Mutations in a minibinder designed against thiamine-monophosphate kinase

The starting design was a 70-residue minibinder that met thiamine-monophosphate kinase with a helix and part of a sheet. All structures and binding outcomes here were computed, and none was tested by experiment.

Target sequence: MSERDWISRYFAPLATAPGAAGLRDDVAELSGGDGRLIATTDALVEGVHFLPDDPIDTIARKLVRTNVSDVLSKGALPEDVLLTLGWPNSRPESEIAAFASALGDDLETFGARLVGGDTVRSRAGLFLSLTLTGRCLCEHPVRRSGAAHDQDIWVTGEMGAACLGFEALQRGECDSPHVAVYRVPRLQPVSAAHLIANHASAAMDVSDGLLGDASALGEASGVGMKLALEEIRFAGKATDIDTMLRLATWGDDYQILFTSEKTRRETILADADDAGVSVARIGETSQKTGLSITWRGEAVNLPETLGFEHG

Starting design: MKIYKVKVNGKEYEFEFLSENEVILRKKKGDEIIERELEMKGYFNPEDNSINEIALEDAVQRFELKILRS

The two are predicted to dock like this:
Amino acid sequence: MSERDWISRYFAPLATAPGAAGLRDDVAELSGGDGRLIATTDALVEGVHFLPDDPIDTIARKLVRTNVSDVLSKGALPEDVLLTLGWPNSRPESEIAAFASALGDDLETFGARLVGGDTVRSRAGLFLSLTLTGRCLCEHPVRRSGAAHDQDIWVTGEMGAACLGFEALQRGECDSPHVAVYRVPRLQPVSAAHLIANHASAAMDVSDGLLGDASALGEASGVGMKLALEEIRFAGKATDIDTMLRLATWGDDYQILFTSEKTRRETILADADDAGVSVARIGETSQKTGLSITWRGEAVNLPETLGFEHG
Amino acid sequence: MKIYKVKVNGKEYEFEFLSENEVILRKKKGDEIIERELEMKGYFNPEDNSINEIALEDAVQRFELKILRS
Repeated sequence: MSERDWISRYFAPLATAPGAAGLRDDVAELSGGDGRLIATTDALVEGVHFLPDDPIDTIARKLVRTNVSDVLSKGALPEDVLLTLGWPNSRPESEIAAFASALGDDLETFGARLVGGDTVRSRAGLFLSLTLTGRCLCEHPVRRSGAAHDQDIWVTGEMGAACLGFEALQRGECDSPHVAVYRVPRLQPVSAAHLIANHASAAMDVSDGLLGDASALGEASGVGMKLALEEIRFAGKATDIDTMLRLATWGDDYQILFTSEKTRRETILADADDAGVSVARIGETSQKTGLSITWRGEAVNLPETLGFEHG
Repeated sequence: MKIYKVKVNGKEYEFEFLSENEVILRKKKGDEIIERELEMKGYFNPEDNSINEIALEDAVQRFELKILRS
């Protein structure tokens, strides 16, 4: 029942790197290597970022994947993980075992290793914090700032699968494939980091909705963002503008939004195909700042809310 | 004993299950066939030839990581 017994039994077997010291020391030695070290951290809180009834294995995988998405979007590869876990007395030890198993599987899947962290009791619900380090493939991470005008705007994957999954869950359709995507984001292969490092002038992951995130990238770069709705890949084969706008503003897509010079189109497509990365060219940057949207060349009014807001 | 074809992000991969826990994944890169053997748990039931399709995407992720590291 002690937290140290849980660490020893369930988490220490995941921490196989020598620098982790079996999770029995005050610090960990992080992976060494060439290239710039970066880090990101995300927290998930029960009742805020996931439902109390969400399967515990999906919570573990979502935590890993939201962090991996950040690292990949910057042209970097995941390396080391520190996990802080606040476990409520109301949850059984069997859930810790399931959490640790799912965590370990996803860390292996994305090439990261658990090296440290802490486990404490929570008087409230479950909370989690994961810090992920990564190693840049180029001298610096690709920032949100860095786009110039007259560049292409690209996005990986589909927009709106999580939205459709959440809506299906609300209708009690728990077996819908989109529910699985809502609970556990589908990331591009880790090789997407090479695509970003080699080609992107600016990049970020799509977490709060494509339209809001595109606006943020444009603002950080000082450029306008012009998106063509017909060029965006939507889950569920959306065919009407209102549905497309809903899917493009809901969030939790965890795909990569990036800009690149127009001369790189053929190389981007070839490299993406080689790497198993789905990409679509969805618009272009402009000198006049601000976000604009078209449908087959005709202006579309922006929705009042561009993205998900937590509070 | 069948080869299973899976499309992930528009790219086709081939799976050849050697046992309950072992699989060869393949993809084309130009004229070449790239293949790697992976250990996969719970992805394939040899008694009825059923496949856990959600886990196939995880396998493709591991396959691409293995290529990247080689």

Along the binder's helix, Gln61, Glu64, Leu65 and Leu68 covered a largely nonpolar target surface including Leu77, Phe110, Pro189 and Val190. Binder Glu57 formed a salt bridge with target Arg186, Asp58 with target Arg61 and Arg65, and Arg62 with target Glu108. Lysines on the sheet reached target Asp273 and Asp274. Each step mutated the best binder so far, called the template, and was compared with it.

In step 1, introducing Lys11His and Lys29Arg improved predicted binding. His11 traded the lysine's salt bridge with target Asp273 for a hydrogen bond to that side chain, and also bonded to the backbone of target Val277. Arg29 rested against target Asp274 as the lysine had. The histidine's bonds may have helped, though neither mutation was tested alone. Both entered the template.

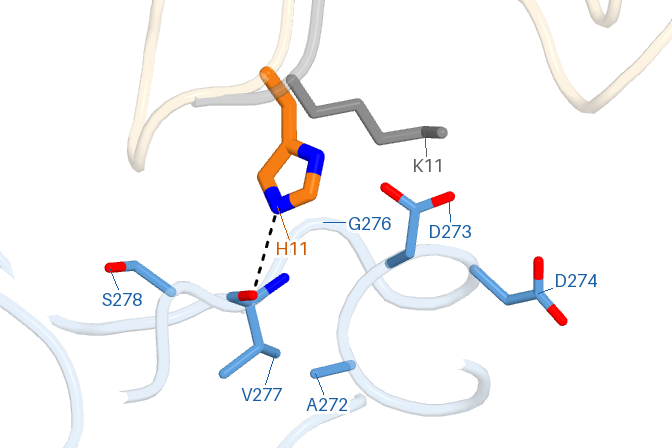
Lys11His near target Asp273, Gly276 and Val277, with the old side chain gray, the new one orange and target residues blue. Only one of the repeated predictions is pictured each time, with dashes for its possible hydrogen bonds; some don't hold up in repeat predictions, and the text doesn't count them.

For Lys27Met with Arg62Tyr, in step 2, the prediction was much weaker binding. Lys27 had hydrogen-bonded to the backbone of target Asp274, while Arg62 had engaged target Asp105, Glu108 and Thr109. The variant could not be placed reliably, perhaps because it lost positive charge opposite both acidic patches.

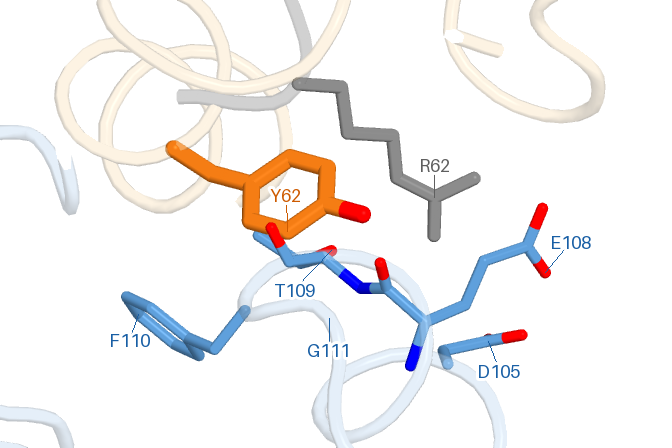
Arg62Tyr, overlaid on the template's pose, near target Asp105, Glu108 and Thr109.

With Glu57Lys and Arg69Val included in step 3, the binder was predicted to fall far behind the template. No dependable binding mode emerged. Lysine would put a like charge beside target Arg186, the glutamate's former partner, and a valine side chain could not reproduce Arg69's hydrogen bond to the backbone of target Gly111.

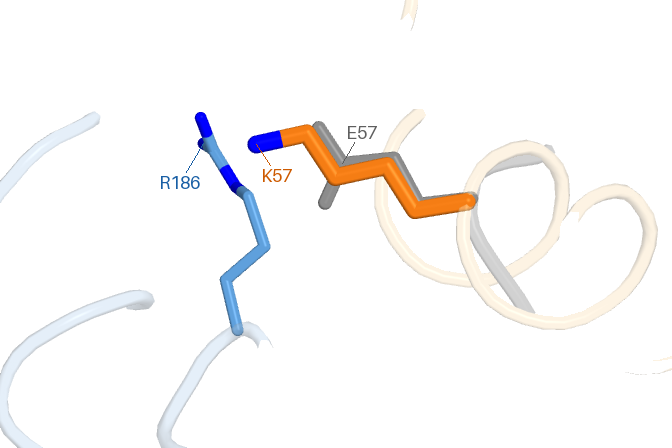
Glu57Lys, overlaid on the template's pose, beside target Arg186.

In step 4, Arg62Lys and Glu64Tyr appeared to boost modelled binding. Lys62 kept the salt bridge to target Glu108 but lost arginine's hydrogen bonds. Whereas Glu64 had touched only target Pro189, Tyr64 also lay against Ser191, Ala275 and Gly276, hydrogen-bonding to the glycine's backbone. An aromatic ring plausibly suited these small residues, which leave room for close packing. Binder Lys27 meanwhile shifted its backbone bond to target Asp273. Both mutations were carried forward.

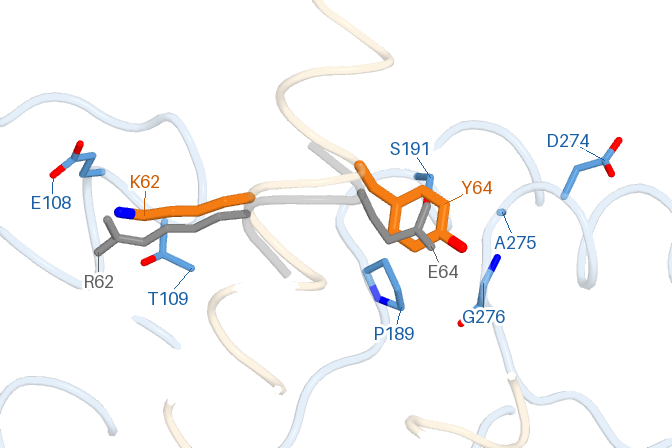
Glu64Tyr and Arg62Lys with target Glu108, Thr109, Pro189, Ser191 and Gly276.

When Lys27Tyr and Leu68His were introduced in step 5, predicted binding weakened sharply. Leu68 had nestled against target Leu77, Val190 and His194, where a more polar ring may fit poorly, and Lys27 had bonded to target Asp273. The variant's position was too uncertain to assign new contacts.

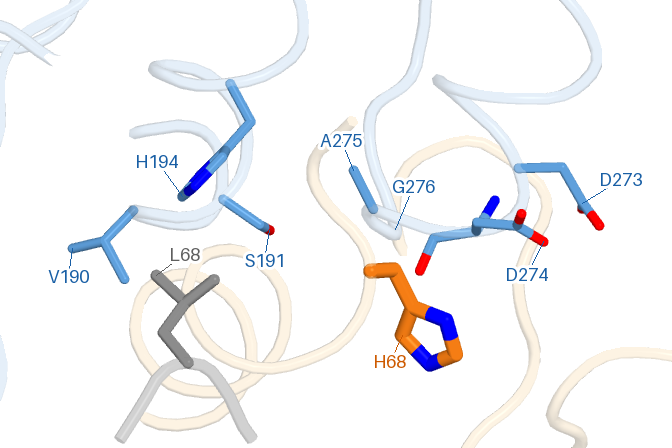
Leu68His, overlaid on the template's pose, near target Val190, Ser191 and His194.

Step 6 paired Lys27His with Gln61Val, and the computed verdict was much weaker binding. Gln61 had hydrogen-bonded to the target backbone at Leu187, Gln188 and Val190, which valine's short, nonpolar side chain cannot do. No trustworthy pose was found, and replacing Lys27 may also have contributed.

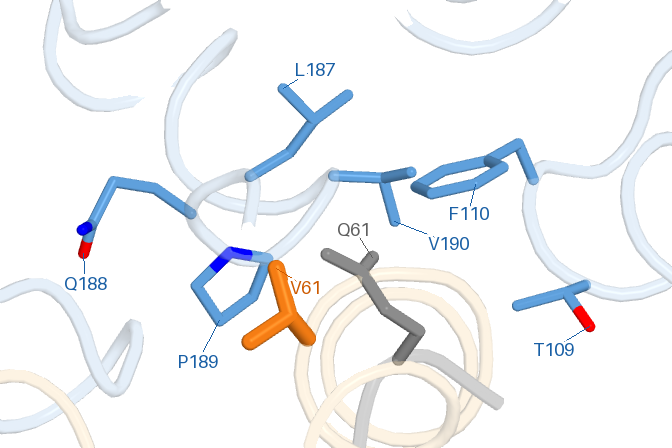
Gln61Val, overlaid on the template's pose, near target Leu187, Gln188, Pro189 and Val190.

Carrying Gln61Tyr, Lys62Ser and Tyr64Leu, the step 7 binder was expected to underperform the template badly. Tyr61 preserved the glutamine's packing but, of its backbone bonds, only that to target Leu187. Ser62 lost the salt bridge to target Glu108, and Leu64 reached only target Pro189. The cost may have been shared among these losses.

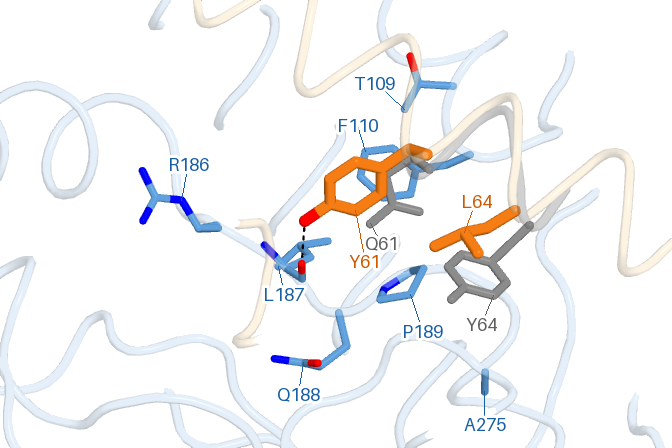
Gln61Tyr and Tyr64Leu with target Thr109, Phe110, Leu187 and Pro189.

In step 8, Lys27Tyr and Leu68Val appeared to compromise predicted binding severely. The binder found no convincing placement. Valine is nonpolar but may be too short to cover target Leu77, Val190 and His194 as leucine had. Because step 5 also contained Lys27Tyr, that mutation could equally explain both results.

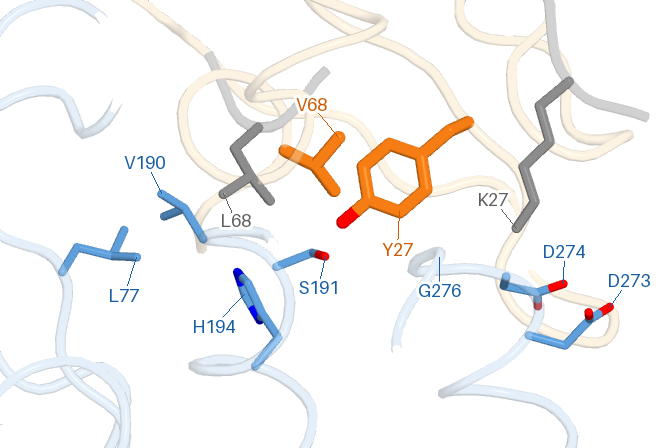
Leu68Val and Lys27Tyr with target Leu77, Val190, His194 and Asp273.

Introducing Glu57Trp, Asp58Ser and Lys62Asn in step 9 weakened computed binding. Trp57 still leaned on target Arg186, but Ser58 only grazed the target and Asn62 made no lasting contact. The salt bridges of all three positions disappeared, and a new one from binder Glu53 to Arg186 apparently did not compensate.

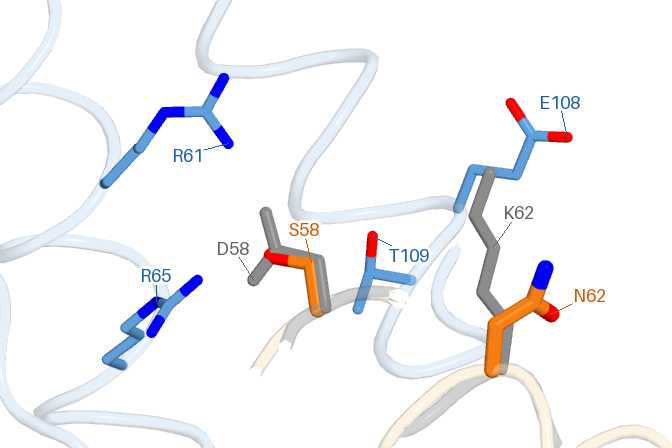
Asp58Ser and Lys62Asn with target Arg61, Arg65, Glu108 and Thr109.

For Tyr13His, Glu57Ala and Leu65Phe, in step 10, the prediction was a large loss of binding. Position 13 had hardly touched the target, and Phe65 met target Gly111 and Val190 as leucine had. Ala57 gave up the salt bridge to target Arg186, a plausible contributor, and binder Tyr64 lost its hydrogen bond. These changes did not fully explain the size of the drop.

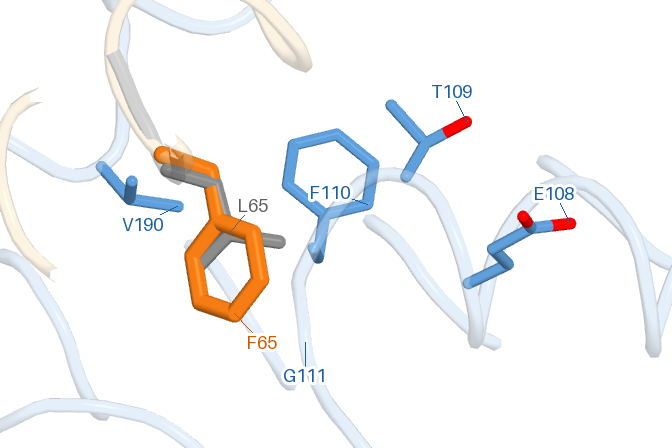
Leu65Phe near target Phe110, Gly111 and Val190.

With Leu25Val and Lys27Arg in step 11, the binder was predicted to track the template closely. Neither residue at position 25 engaged the target. Arg27 kept the backbone bond to target Asp273 and added a salt bridge, possibly offset by small contact losses at binder His11 and Tyr64. The template was left unchanged.

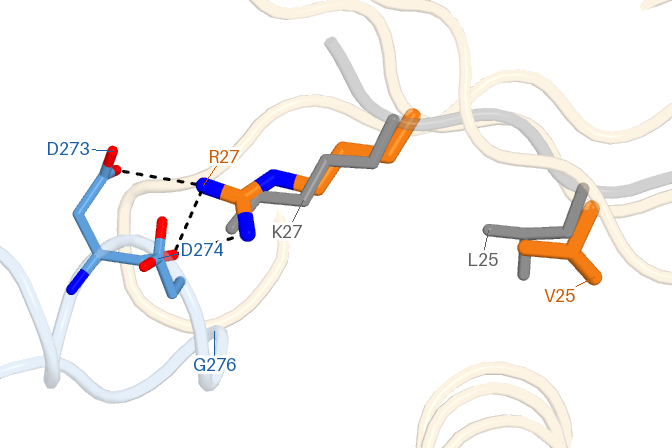
Lys27Arg and Leu25Val with target Asp273, Asp274 and Gly276.

In step 12, Asn9Asp, Leu65Ile and Arg69Gln appeared to impair modelled binding. Asp9 lost the hydrogen bond to target Gln188, and Gln69 lost the one to the backbone of target Gly111, probably for lack of reach. Ile65 stayed on target Val190 but exchanged Gly111 for Phe110. The missing polar links offered a possible explanation.

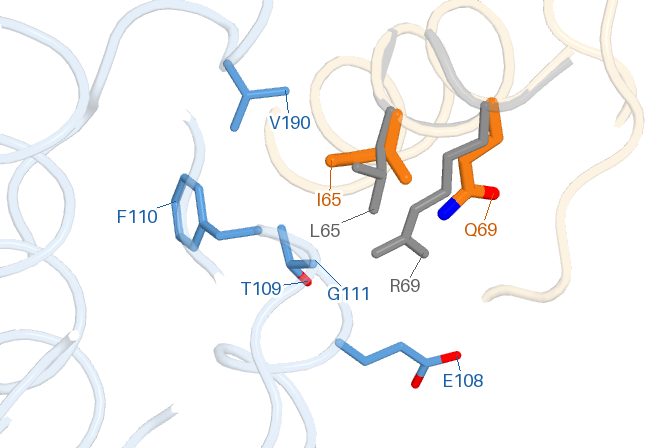
Leu65Ile and Arg69Gln with target Phe110, Gly111 and Val190.

When Phe17Leu, Lys27Arg and Ile54Leu were introduced in step 13, predicted binding improved. Ile54 had merely brushed target Ala180, whereas Leu54 settled against target Val184 and Arg186. Position 17 remained out of contact. Binder Arg27 and Arg29 both formed salt bridges with target Asp273, as did binder Lys41 with target Asp105. Since Lys27Arg had brought no net gain in step 11, the added packing of Leu54 was a plausible but unproven cause. All three mutations joined the template.

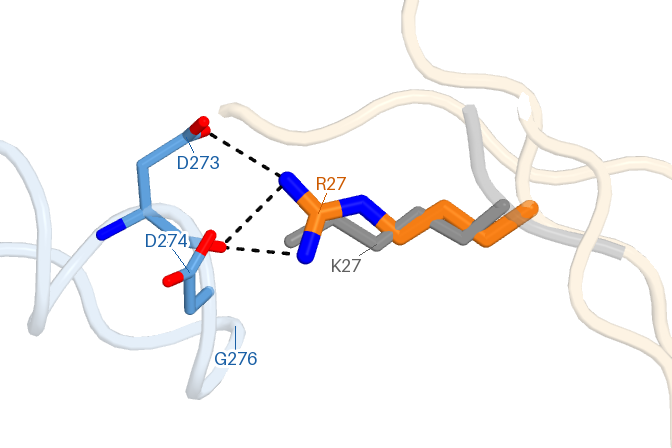
Lys27Arg beside target Asp273, Asp274 and Gly276.

Step 14 combined Asn9Leu with Gln61Met, and the computed call was weaker binding. Leu9 exchanged the hydrogen bond to target Gln188 for contact with target Arg186. Met61 packed much as glutamine had but made none of its backbone bonds, suggesting that filling this space was not enough.

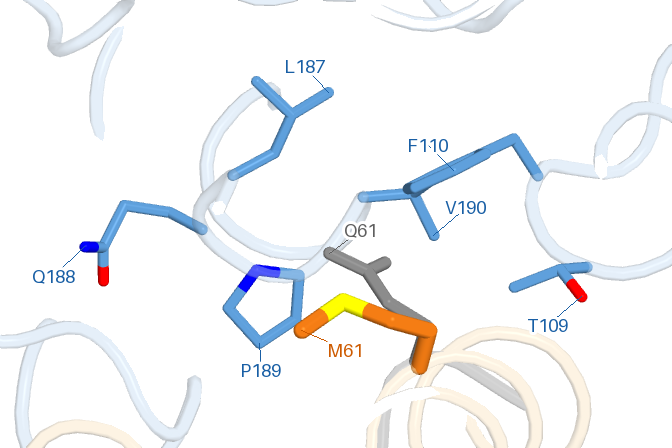
Gln61Met among target Thr109, Phe110, Gln188 and Pro189.

With Arg27Met, Tyr64Trp and Leu68Pro in step 15, the binder was expected to trail the template by a wide margin. Trp64 retained the tyrosine's packing and added target Asp274. However, Met27 lost its bonds to target Asp273, binder Arg29 lost its salt bridges, and Pro68 left the nonpolar patch that leucine had covered. Proline, lacking a backbone amide hydrogen, may also have disturbed the helix.

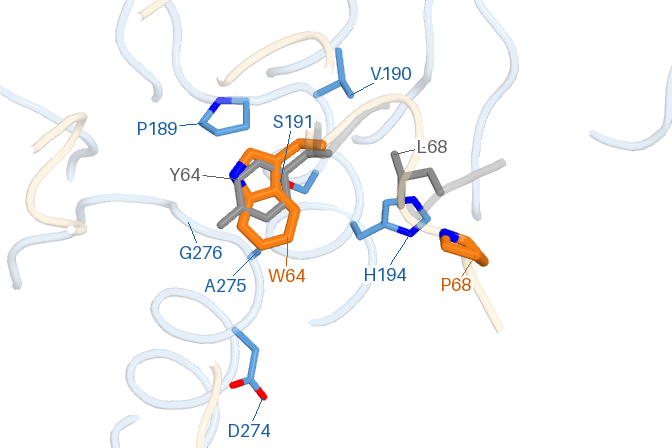
Tyr64Trp and Leu68Pro with target Pro189, Val190, His194 and Asp274.

The best design came from step 13 and was predicted to bind far better than the start, with a confidently modelled interface. It carried Lys11His, Phe17Leu, Lys27Arg, Lys29Arg, Ile54Leu, Arg62Lys and Glu64Tyr.

Final design: MKIYKVKVNGHEYEFELLSENEVILRRKRGDEIIERELEMKGYFNPEDNSINELALEDAVQKFYLKILRS

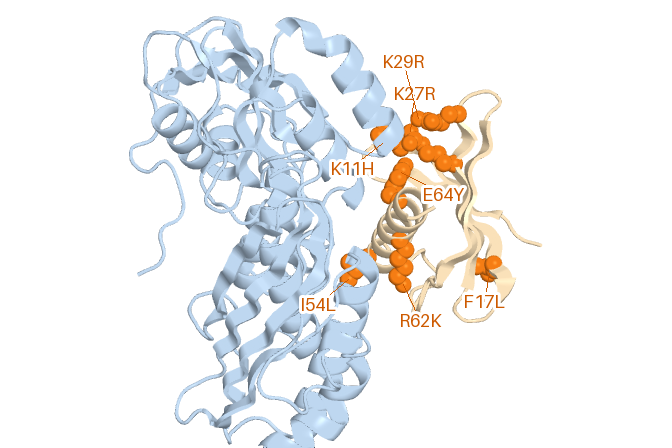
The final complex, with the target pale blue, the binder pale orange and side chains that differ from the start as orange spheres.

Because mutations always came in groups, the preferences of single positions remained inferences. On the binder's helix, the predictions favored glutamine at 61 to bond with the target backbone from Leu187 to Val190, tyrosine at 64 to span target Pro189 and Gly276, and leucines at 54, 65 and 68 for nonpolar packing. Around this core they favored complementary charge, with acids at 57 and 58 facing target arginines, a basic residue at 62 near target Glu108, and basic residues at 27 and 29 facing target Asp273 and Asp274. Binder Asn9, His11 and Arg69 supplied hydrogen bonds at the rim. The predictions disfavored variants that neutralized or reversed those charges, removed the amide at 61, or put a shorter, polar or helix-breaking residue at 68.